Scientist: The starting design is a 63-residue minibinder against a chemotaxis protein from Gammaproteobacteria, possibly just one domain of it.

Target: MNNPELLEFQSVEVLPSLLLPIAEGNLVVPNVTVAEMVPWSDPIEAQGPDWLLGYFPWRNIELPLLSFEAINGGENPGRHPRSRIAVLNCTGVSSDLAFIALLTQGIPRIARVEREQIAEGDVTPKPFELMHVRIAAEDAIIPNVAALEEAVLNLPG

Starting design: MKKRSRKMSDIILAYLPIQALEIGLKKDDIDFEFNKGGSKEEKKKEIKELIKKYKELIEEYKQ

Predicted complex (target, then binder):
Amino acid sequence: MNNPELLEFQSVEVLPSLLLPIAEGNLVVPNVTVAEMVPWSDPIEAQGPDWLLGYFPWRNIELPLLSFEAINGGENPGRHPRSRIAVLNCTGVSSDLAFIALLTQGIPRIARVEREQIAEGDVTPKPFELMHVRIAAEDAIIPNVAALEEAVLNLPG
Amino acid sequence: MKKRSRKMSDIILAYLPIQALEIGLKKDDIDFEFNKGGSKEEKKKEIKELIKKYKELIEEYKQ
């Protein structure tokens, strides 16, 4: 049994993914990107750019908490009653950075990303966005997680 | 300009599998449906080759 993986990876009809609500839409990421969804807790304040909301303790480590909206040049939407924190598995930009966290604005939803239901969106990506897409009837953004990792690694101190 | 086909949407989707594969490599979670058998080192090479192929497809699409 052998899958000609170079040509047949696209034969997977369903890519298990999550829609992570943000202030004006959703991020879409593979399931494995989210290590854990946790309730909001006030971060430990830190010096840094406005997109760094601070650090929060998770499983005996302190993780940087980011605003995806702010890092893309918008405003941090702030904490709301539905806000959550998505702890993300990093992609391997550095062996020293295993996790980062994003402020989200709700409970993630499961998305079944199928070839027949996805199309390119008409929006030019912002600096930390790979692509805007449409999944069935919903607009979503594929985030550039590696770029978020690089931004964290470039923080002073 | 050539008509973009159903396979072009698969190329657009390559970003998500790339992220999943990269995370798998970082976490040493390298057992995927396409790479049964072989040593751990061979599986890692197969995953890296697949990531490279998807990145090449994305670059061709951007042309």

How does it sit?

Colleague: Its first helix makes most of the contact. Binder Ile12, Leu13, Tyr15 and Leu16 cover a hydrophobic patch that includes target Leu15, Pro30, Val113, Ile118, Met131 and Ile142. Further along, binder Ile23 meets target Val32, Thr33, Asn89 and Thr91. Binder Asp10 and Arg4 form salt bridges with target Arg115 and Glu120, respectively, and the second helix reaches target Phe9. All structures and outcomes here are computed, with no affinity measured.

Scientist: How would you describe the impact of Q19F/K26W on binding?

Colleague: Strongly negative, the prediction says. Both sit in the first helix, where Gln19 hydrogen-bonds to the backbone of target Pro143, and Lys26 to that of target Ser94 and Leu97. The aromatic replacements add bulk and probably cannot keep those bonds, but the variant has no reliable placement, and neither edit can be singled out.

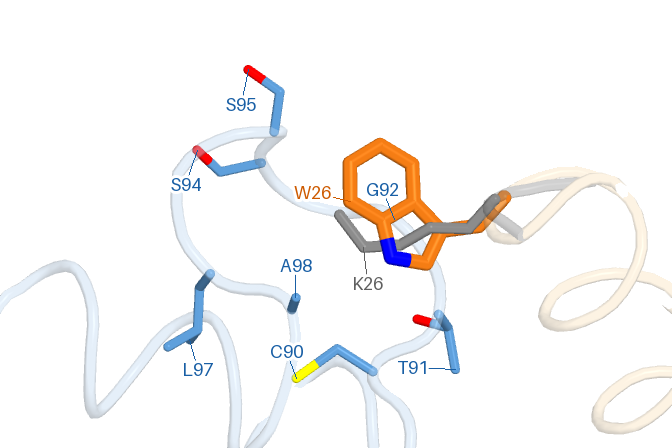
K26W near target Cys90, Gly92, Ser94 and Leu97, with the old side chain gray, the new one orange and target residues blue. Here and below, any dashes link polar atoms that lie close in one sampled model; the text follows the consensus of the predictions, so the two can differ.

Scientist: Explain what R4K does to binding.

Colleague: It is predicted to impair binding severely. Arg4, in the binder's opening loop, pairs with target Glu120. Lysine keeps the charge but has less reach and fewer hydrogen-bond donors, which might matter. With no dependable pose, the cause stays uncertain, and the starting design remains the running best.

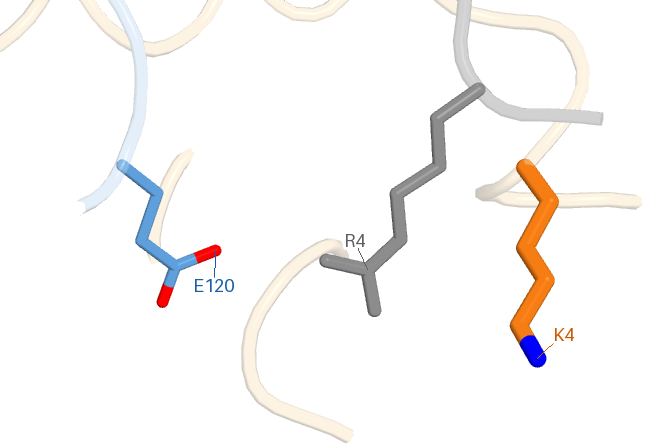
R4K beside target Glu120, with the variant laid onto the earlier design's pose.

Scientist: Does the K26Q variant show enhanced affinity over the running best?

Colleague: No, its predicted affinity is diminished. Gln26 lies against target Thr91 and Gly92, giving up lysine's backbone hydrogen bonds and its contacts with target Cys90 and Ala98. Binder Lys27 gains a hydrogen bond to target Asn89, while binder Leu50 leaves target Phe9. The exchange seems unfavorable in this design.

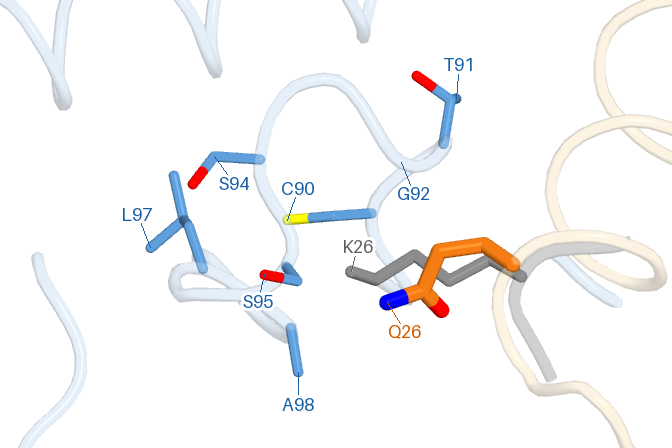
K26Q with target Cys90, Thr91, Gly92, Ser94, Leu97 and Ala98.

Scientist: What impact does P17L have on binding?

Colleague: Positive, most likely, and it becomes the running best. Leu17 keeps proline's contacts with target Phe9 and Leu15 and adds target Val12. Binder Asp10 and Ala14 also meet Phe9, although Gln19 loses its hold on target Pro30 and Pro143. Proline cannot donate a backbone hydrogen bond, so removing it from mid-helix may let the helix settle better.

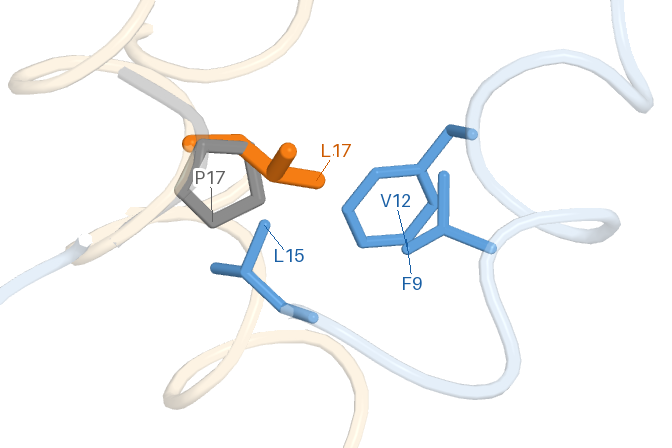
P17L with target Phe9, Val12 and Leu15.

Scientist: What does L16H/E22F do to binding?

Colleague: It is expected to impair binding heavily, and the model finds no convincing pose. Binder Leu16 nestles among target Leu15, Pro30, Val113 and Ile142, while binder Glu22 rests against target Thr91. A polar histidine plausibly suits that hydrophobic pocket poorly, though Phe22 could contribute too.

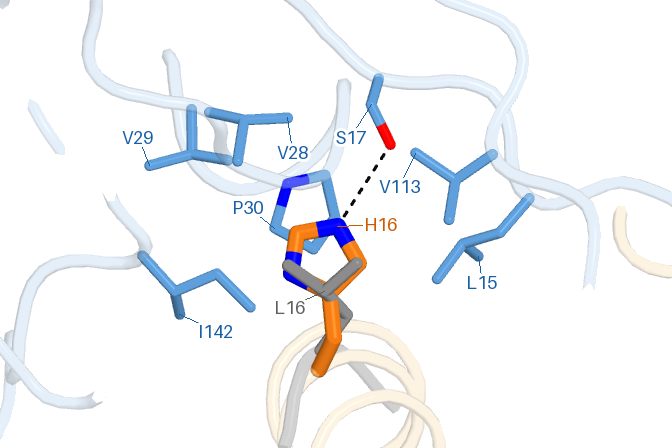
L16H among target Leu15, Pro30, Val113 and Ile142.

Scientist: Does L13Y/K27Y show enhanced affinity over the running best?

Colleague: No, greatly diminished in the prediction. Binder Leu13 lies against target Arg115 and Ile118. Tyr13 keeps Arg115 but leaves Ile118 for target Val12, Glu13 and Leu15, hydrogen-bonding to the Val12 backbone. Tyr27 hydrogen-bonds to target Asn89, which lysine only grazes. Leucine's fit may be worth more than these new contacts, but the edits are not separated.

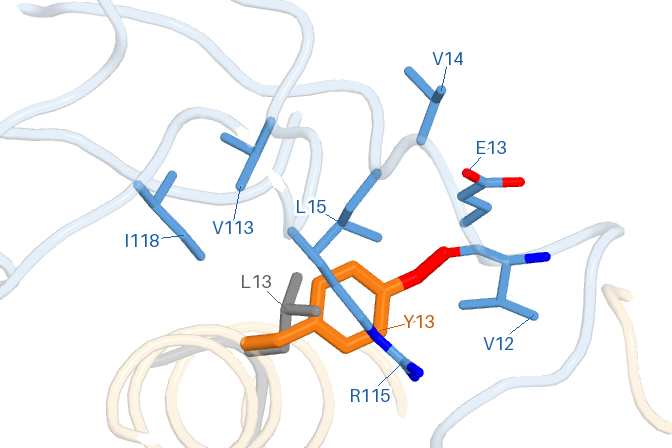
L13Y with target Val12, Glu13, Leu15, Arg115 and Ile118.

Scientist: How would you describe the impact of L16F?

Colleague: Very negative, most likely. Phe16 keeps leucine's partners and also reaches target Ser17, Val28 and Val29. However, binder Tyr15 loses target Ile142, and binder Ser9 loses a hydrogen bond to the backbone of target Arg115. I infer that the ring is too large for the pocket and disturbs the helix around it.

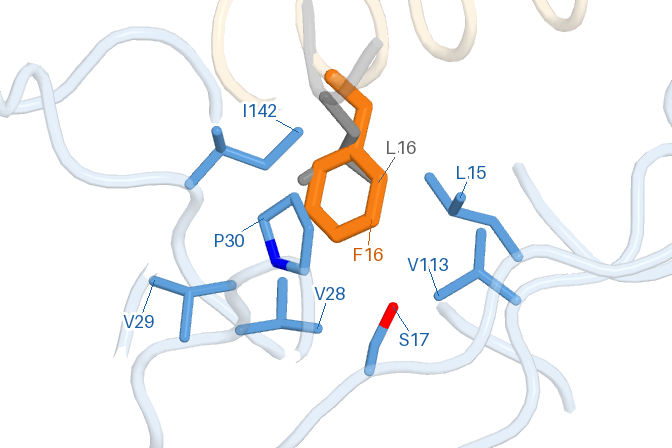
L16F among target Leu15, Ser17, Val28, Val29, Pro30, Val113 and Ile142.

Scientist: Explain what L17M/Y61H does to binding.

Colleague: It leaves predicted binding about the same, so neither edit is kept. Met17, also hydrophobic, meets target Phe9, Val12 and Leu15 just as leucine does. In the second helix, Tyr61 only brushes target Glu120, so little seems lost when His61 makes no lasting contact.

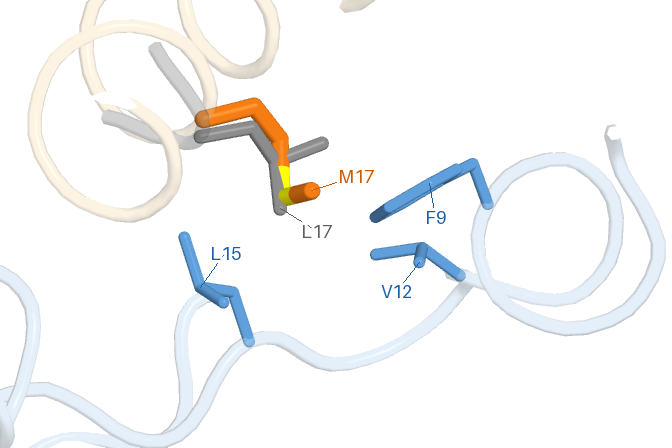
L17M with target Phe9, Val12 and Leu15.

Scientist: Does I23V show enhanced affinity over the running best?

Colleague: No, the computed affinity is comparable, and isoleucine stays. Val23 loses target Thr33 but holds target Val32, Asn89 and Thr91. Valine is smaller yet branches at the beta carbon like isoleucine, which may preserve the essential fit.

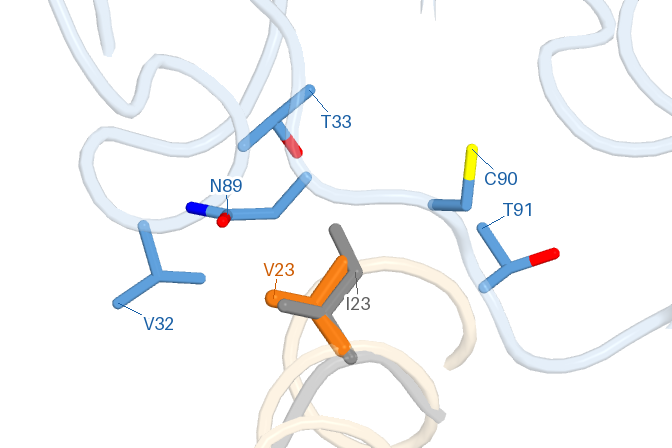
I23V with target Val32, Thr33, Asn89 and Thr91.

Scientist: What is the impact of K26Q/S39T on binding?

Colleague: Positive, by the prediction, and both edits join the running best. Gln26 again trades target Leu97 and Ala98 for Thr91 while keeping Gly92, and binder Lys27 hydrogen-bonds to target Asn89. Binder loop position 39 has no persistent target contact as serine or threonine. K26Q alone fares worse in the starting design, so Thr39 or the presence of Leu17 may matter. The contacts don't settle it.

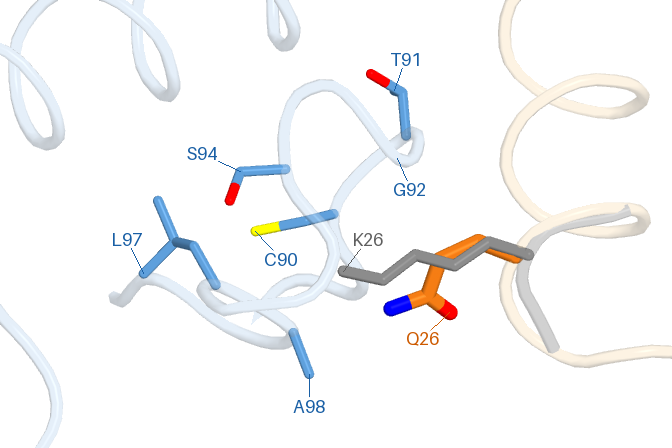
K26Q with target Thr91, Gly92, Leu97 and Ala98.

Scientist: What does K7P/I23V do to binding?

Colleague: Modelled binding is essentially unchanged, and the pair is set aside. Position 7, in the loop before the first helix, stays clear of the target either way. Val23 keeps target Val32 and Asn89 while losing Thr33 and Thr91, so the smaller side chain again appears tolerated.

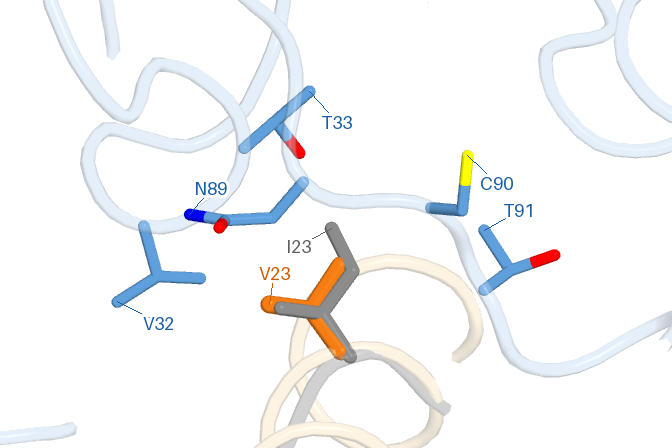
I23V beside target Val32, Thr33, Asn89 and Thr91.

Scientist: Does L13E/Y15Q/Y54I show enhanced affinity over the running best?

Colleague: No, predicted affinity falls sharply. Binder Glu13 forms a salt bridge with target Arg115 but loses Ile118. Binder Gln15 only skims target Leu130, Met131 and Ile142, which tyrosine covers, and Ile54 in the second helix loses target Phe9. The salt bridge apparently cannot repay so much lost hydrophobic contact, though each edit's share is unknown.

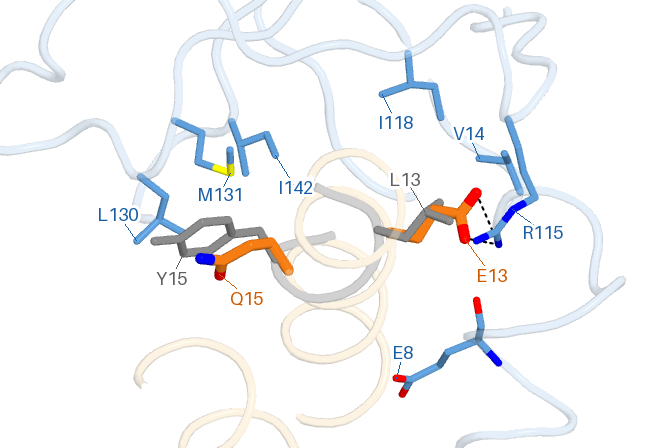
L13E and Y15Q with target Arg115, Ile118, Leu130, Met131 and Ile142.

Scientist: How would you describe the impact of R4K on the current running best?

Colleague: Negligible, most likely, so Arg4 stays. In this design neither arginine nor lysine holds on to the target. That may be why an edit predicted to be so costly in the starting design makes little difference: there is no salt bridge left to disturb.

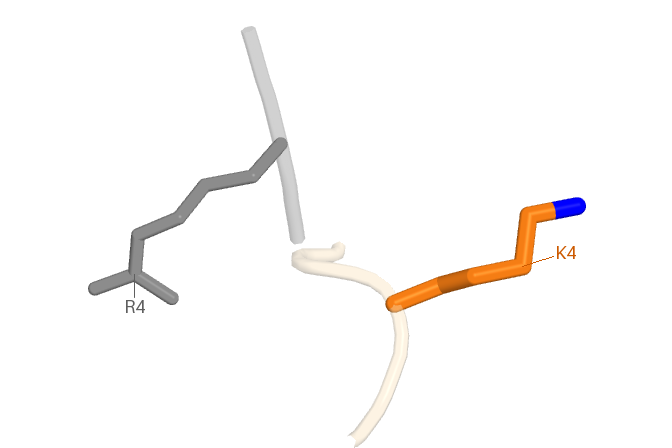
R4K with the old binder laid onto the new pose and no target residue close enough to be drawn.

Scientist: Explain what S9E/I12T does to binding.

Colleague: It leaves expected binding much as it is, and is not carried forward. Early in the first helix, Glu9 meets target Arg115 and Ile118 as serine does. Thr12 keeps Ile118 but gives up target Ala119, Met131 and Val133. Binder Ile11 picks up Met131, perhaps compensating for the smaller, more polar threonine.

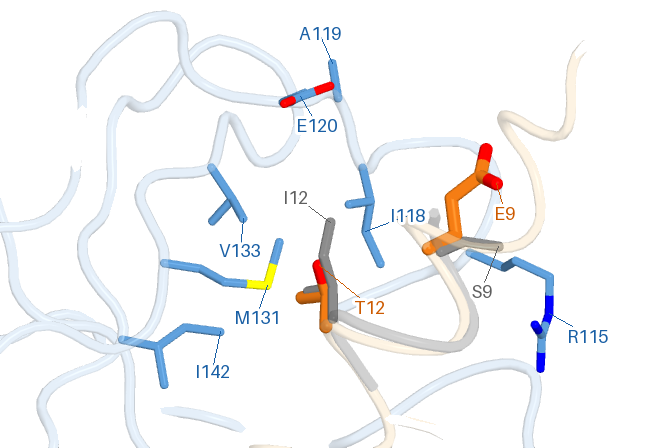
I12T and S9E with target Arg115, Ile118, Ala119, Met131 and Val133.

Scientist: Does I23L show enhanced affinity over the running best?

Colleague: No, it is predicted to be far weaker. Leu23 keeps target Val32 and Asn89 but loses Thr33 and Thr91, and binder Glu22 and Gln26 also leave Thr91. Valine can shed the same contacts as leucine without an evident penalty, so shape is the likelier cause. Leucine branches further from the backbone and may nudge this end of the helix away.

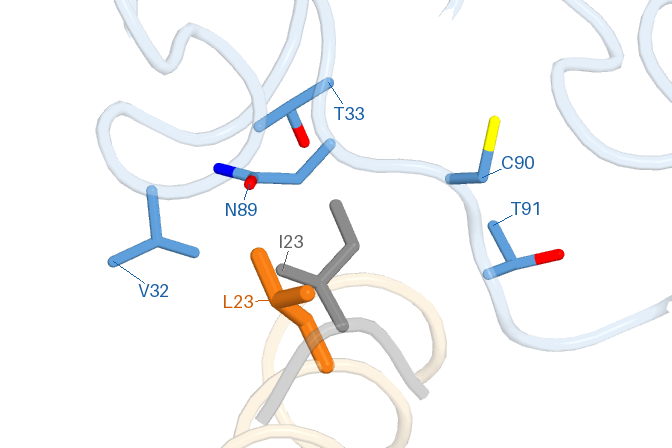
I23L with target Val32, Thr33, Asn89 and Thr91.

Scientist: What impact does S5A/L17T/K53R have?

Colleague: Negligible, according to the prediction, so the running best stands. Binder positions 5, in the opening loop, and 53, in the second helix, lack stable target contacts before and after. Leu17 only brushes target Val12 and Leu15 in this design, and Thr17 does likewise, suggesting that leucine itself is not essential.

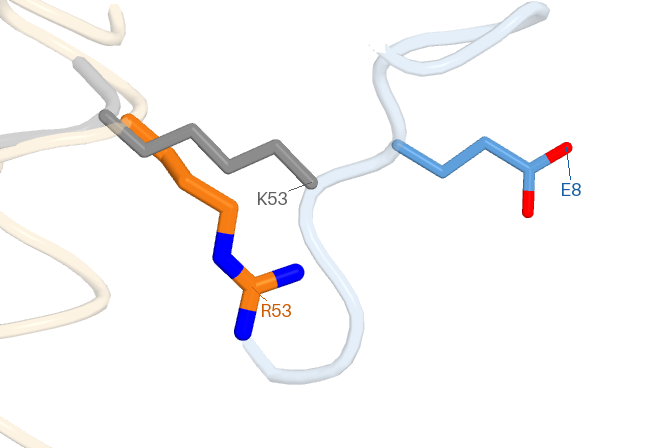
K53R near target Glu8.

Scientist: What does R6K/L17Y/K53N do to binding?

Colleague: Computed binding hardly changes, and none of these is kept. Binder Tyr17 sits more fully against target Val12 and Leu15 than leucine does. Previously free positions also make contact: binder Lys6 grazes target Arg115, and Asn53 meets target Leu6. Extra contact at these edges seems to bring little.

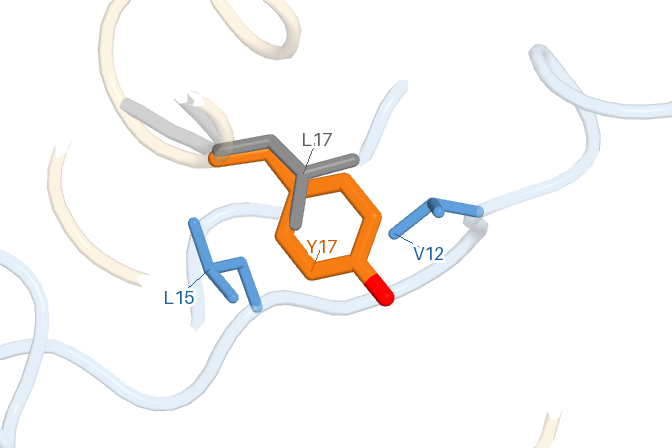
L17Y with target Val12 and Leu15.

Scientist: Does L16F/Q19R/Y61F show enhanced affinity over the running best?

Colleague: No, the expected affinity is much diminished. Phe16 again extends to target Val28 and Val29, while binder Leu13, Ala20 and Ile23 lose target Ile118, Pro30 and Thr91, respectively. Arg19 swaps glutamine's hydrogen bond to the target Val145 backbone for contact with Pro30 and Thr91, and Phe61 drops a faint contact with target Glu120. L16F is the main suspect, given its large predicted cost alone.

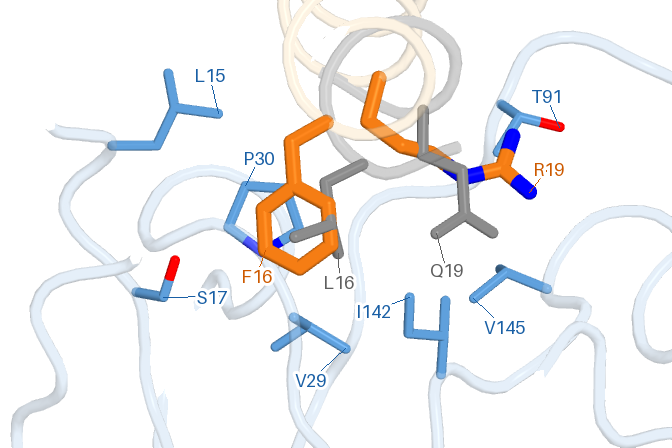
L16F and Q19R with target Leu15, Val29, Pro30, Thr91, Ile142 and Val145.

Scientist: How would you describe the impact of K7P/M8I/Q19I?

Colleague: Positive, most likely, and all three enter the running best. Binder Pro7 stays off the target, and Ile8 meets target Glu120 and Met131 as methionine does. Ile19 replaces the hydrogen bond to target Val145 with contact against target Pro30, and binder Leu17 regains target Phe9. A hydrophobic side chain plausibly suits the proline ring, but no variant isolates that edit.

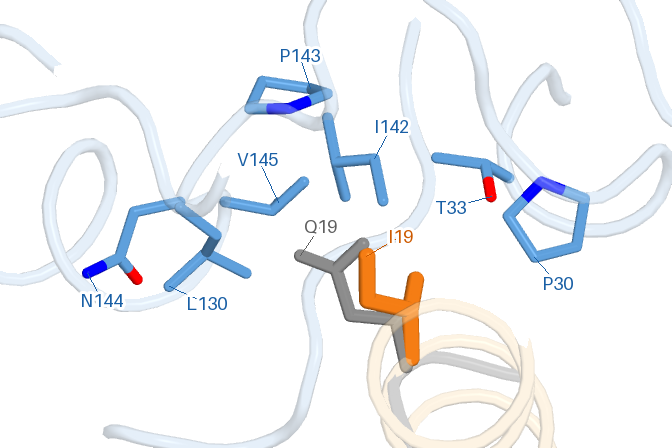
Q19I with target Pro30, Thr33, Pro143 and Val145.

Scientist: Which design is best overall?

Colleague: That one, carrying K7P/M8I/P17L/Q19I/K26Q/S39T. Its modelled interface is confident, and it is predicted to bind far better than the start.

Final design: MKKRSRPISDIILAYLLIIALEIGLQKDDIDFEFNKGGTKEEKKKEIKELIKKYKELIEEYKQ

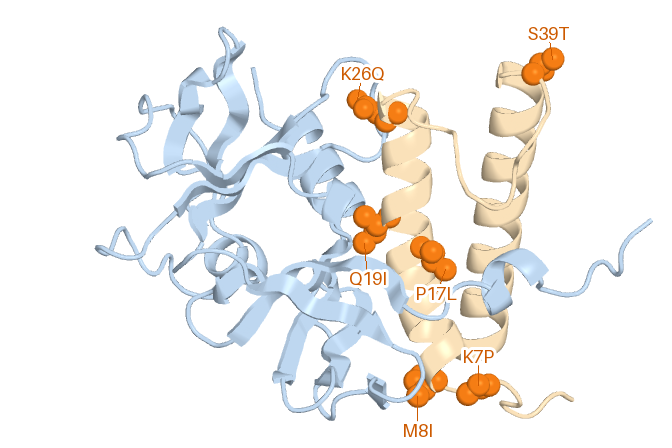
The whole final complex, with the target pale blue, the binder pale orange and side chains that differ from the start as orange spheres.

Scientist: So what does this target want from a binder?

Colleague: The predictions favor a helix with closely fitted hydrophobic side chains. The clearest preferences are leucine at binder position 16, among target Leu15, Pro30, Val113 and Ile142, and isoleucine or valine at 23, against target Val32 and Asn89. Combined edits also support keeping binder Leu13 against target Ile118, and binder Tyr15 over target Leu130, Met131 and Ile142. Binder Asp10 supplies a salt bridge to target Arg115, though no trial varies it.

Binder position 17 appears to accept varied side chains once proline is gone, and 12 tolerates threonine alongside Glu9. Ile8, Ile19 and Gln26 are favored only in combination with other edits. The predictions argue against phenylalanine at 16 and leucine at 23 and, less firmly, against polar replacements at 13, 15 and 16 or bulky aromatics at 13, 19 and 26. They favor side chains that fit over those that merely touch more of the target.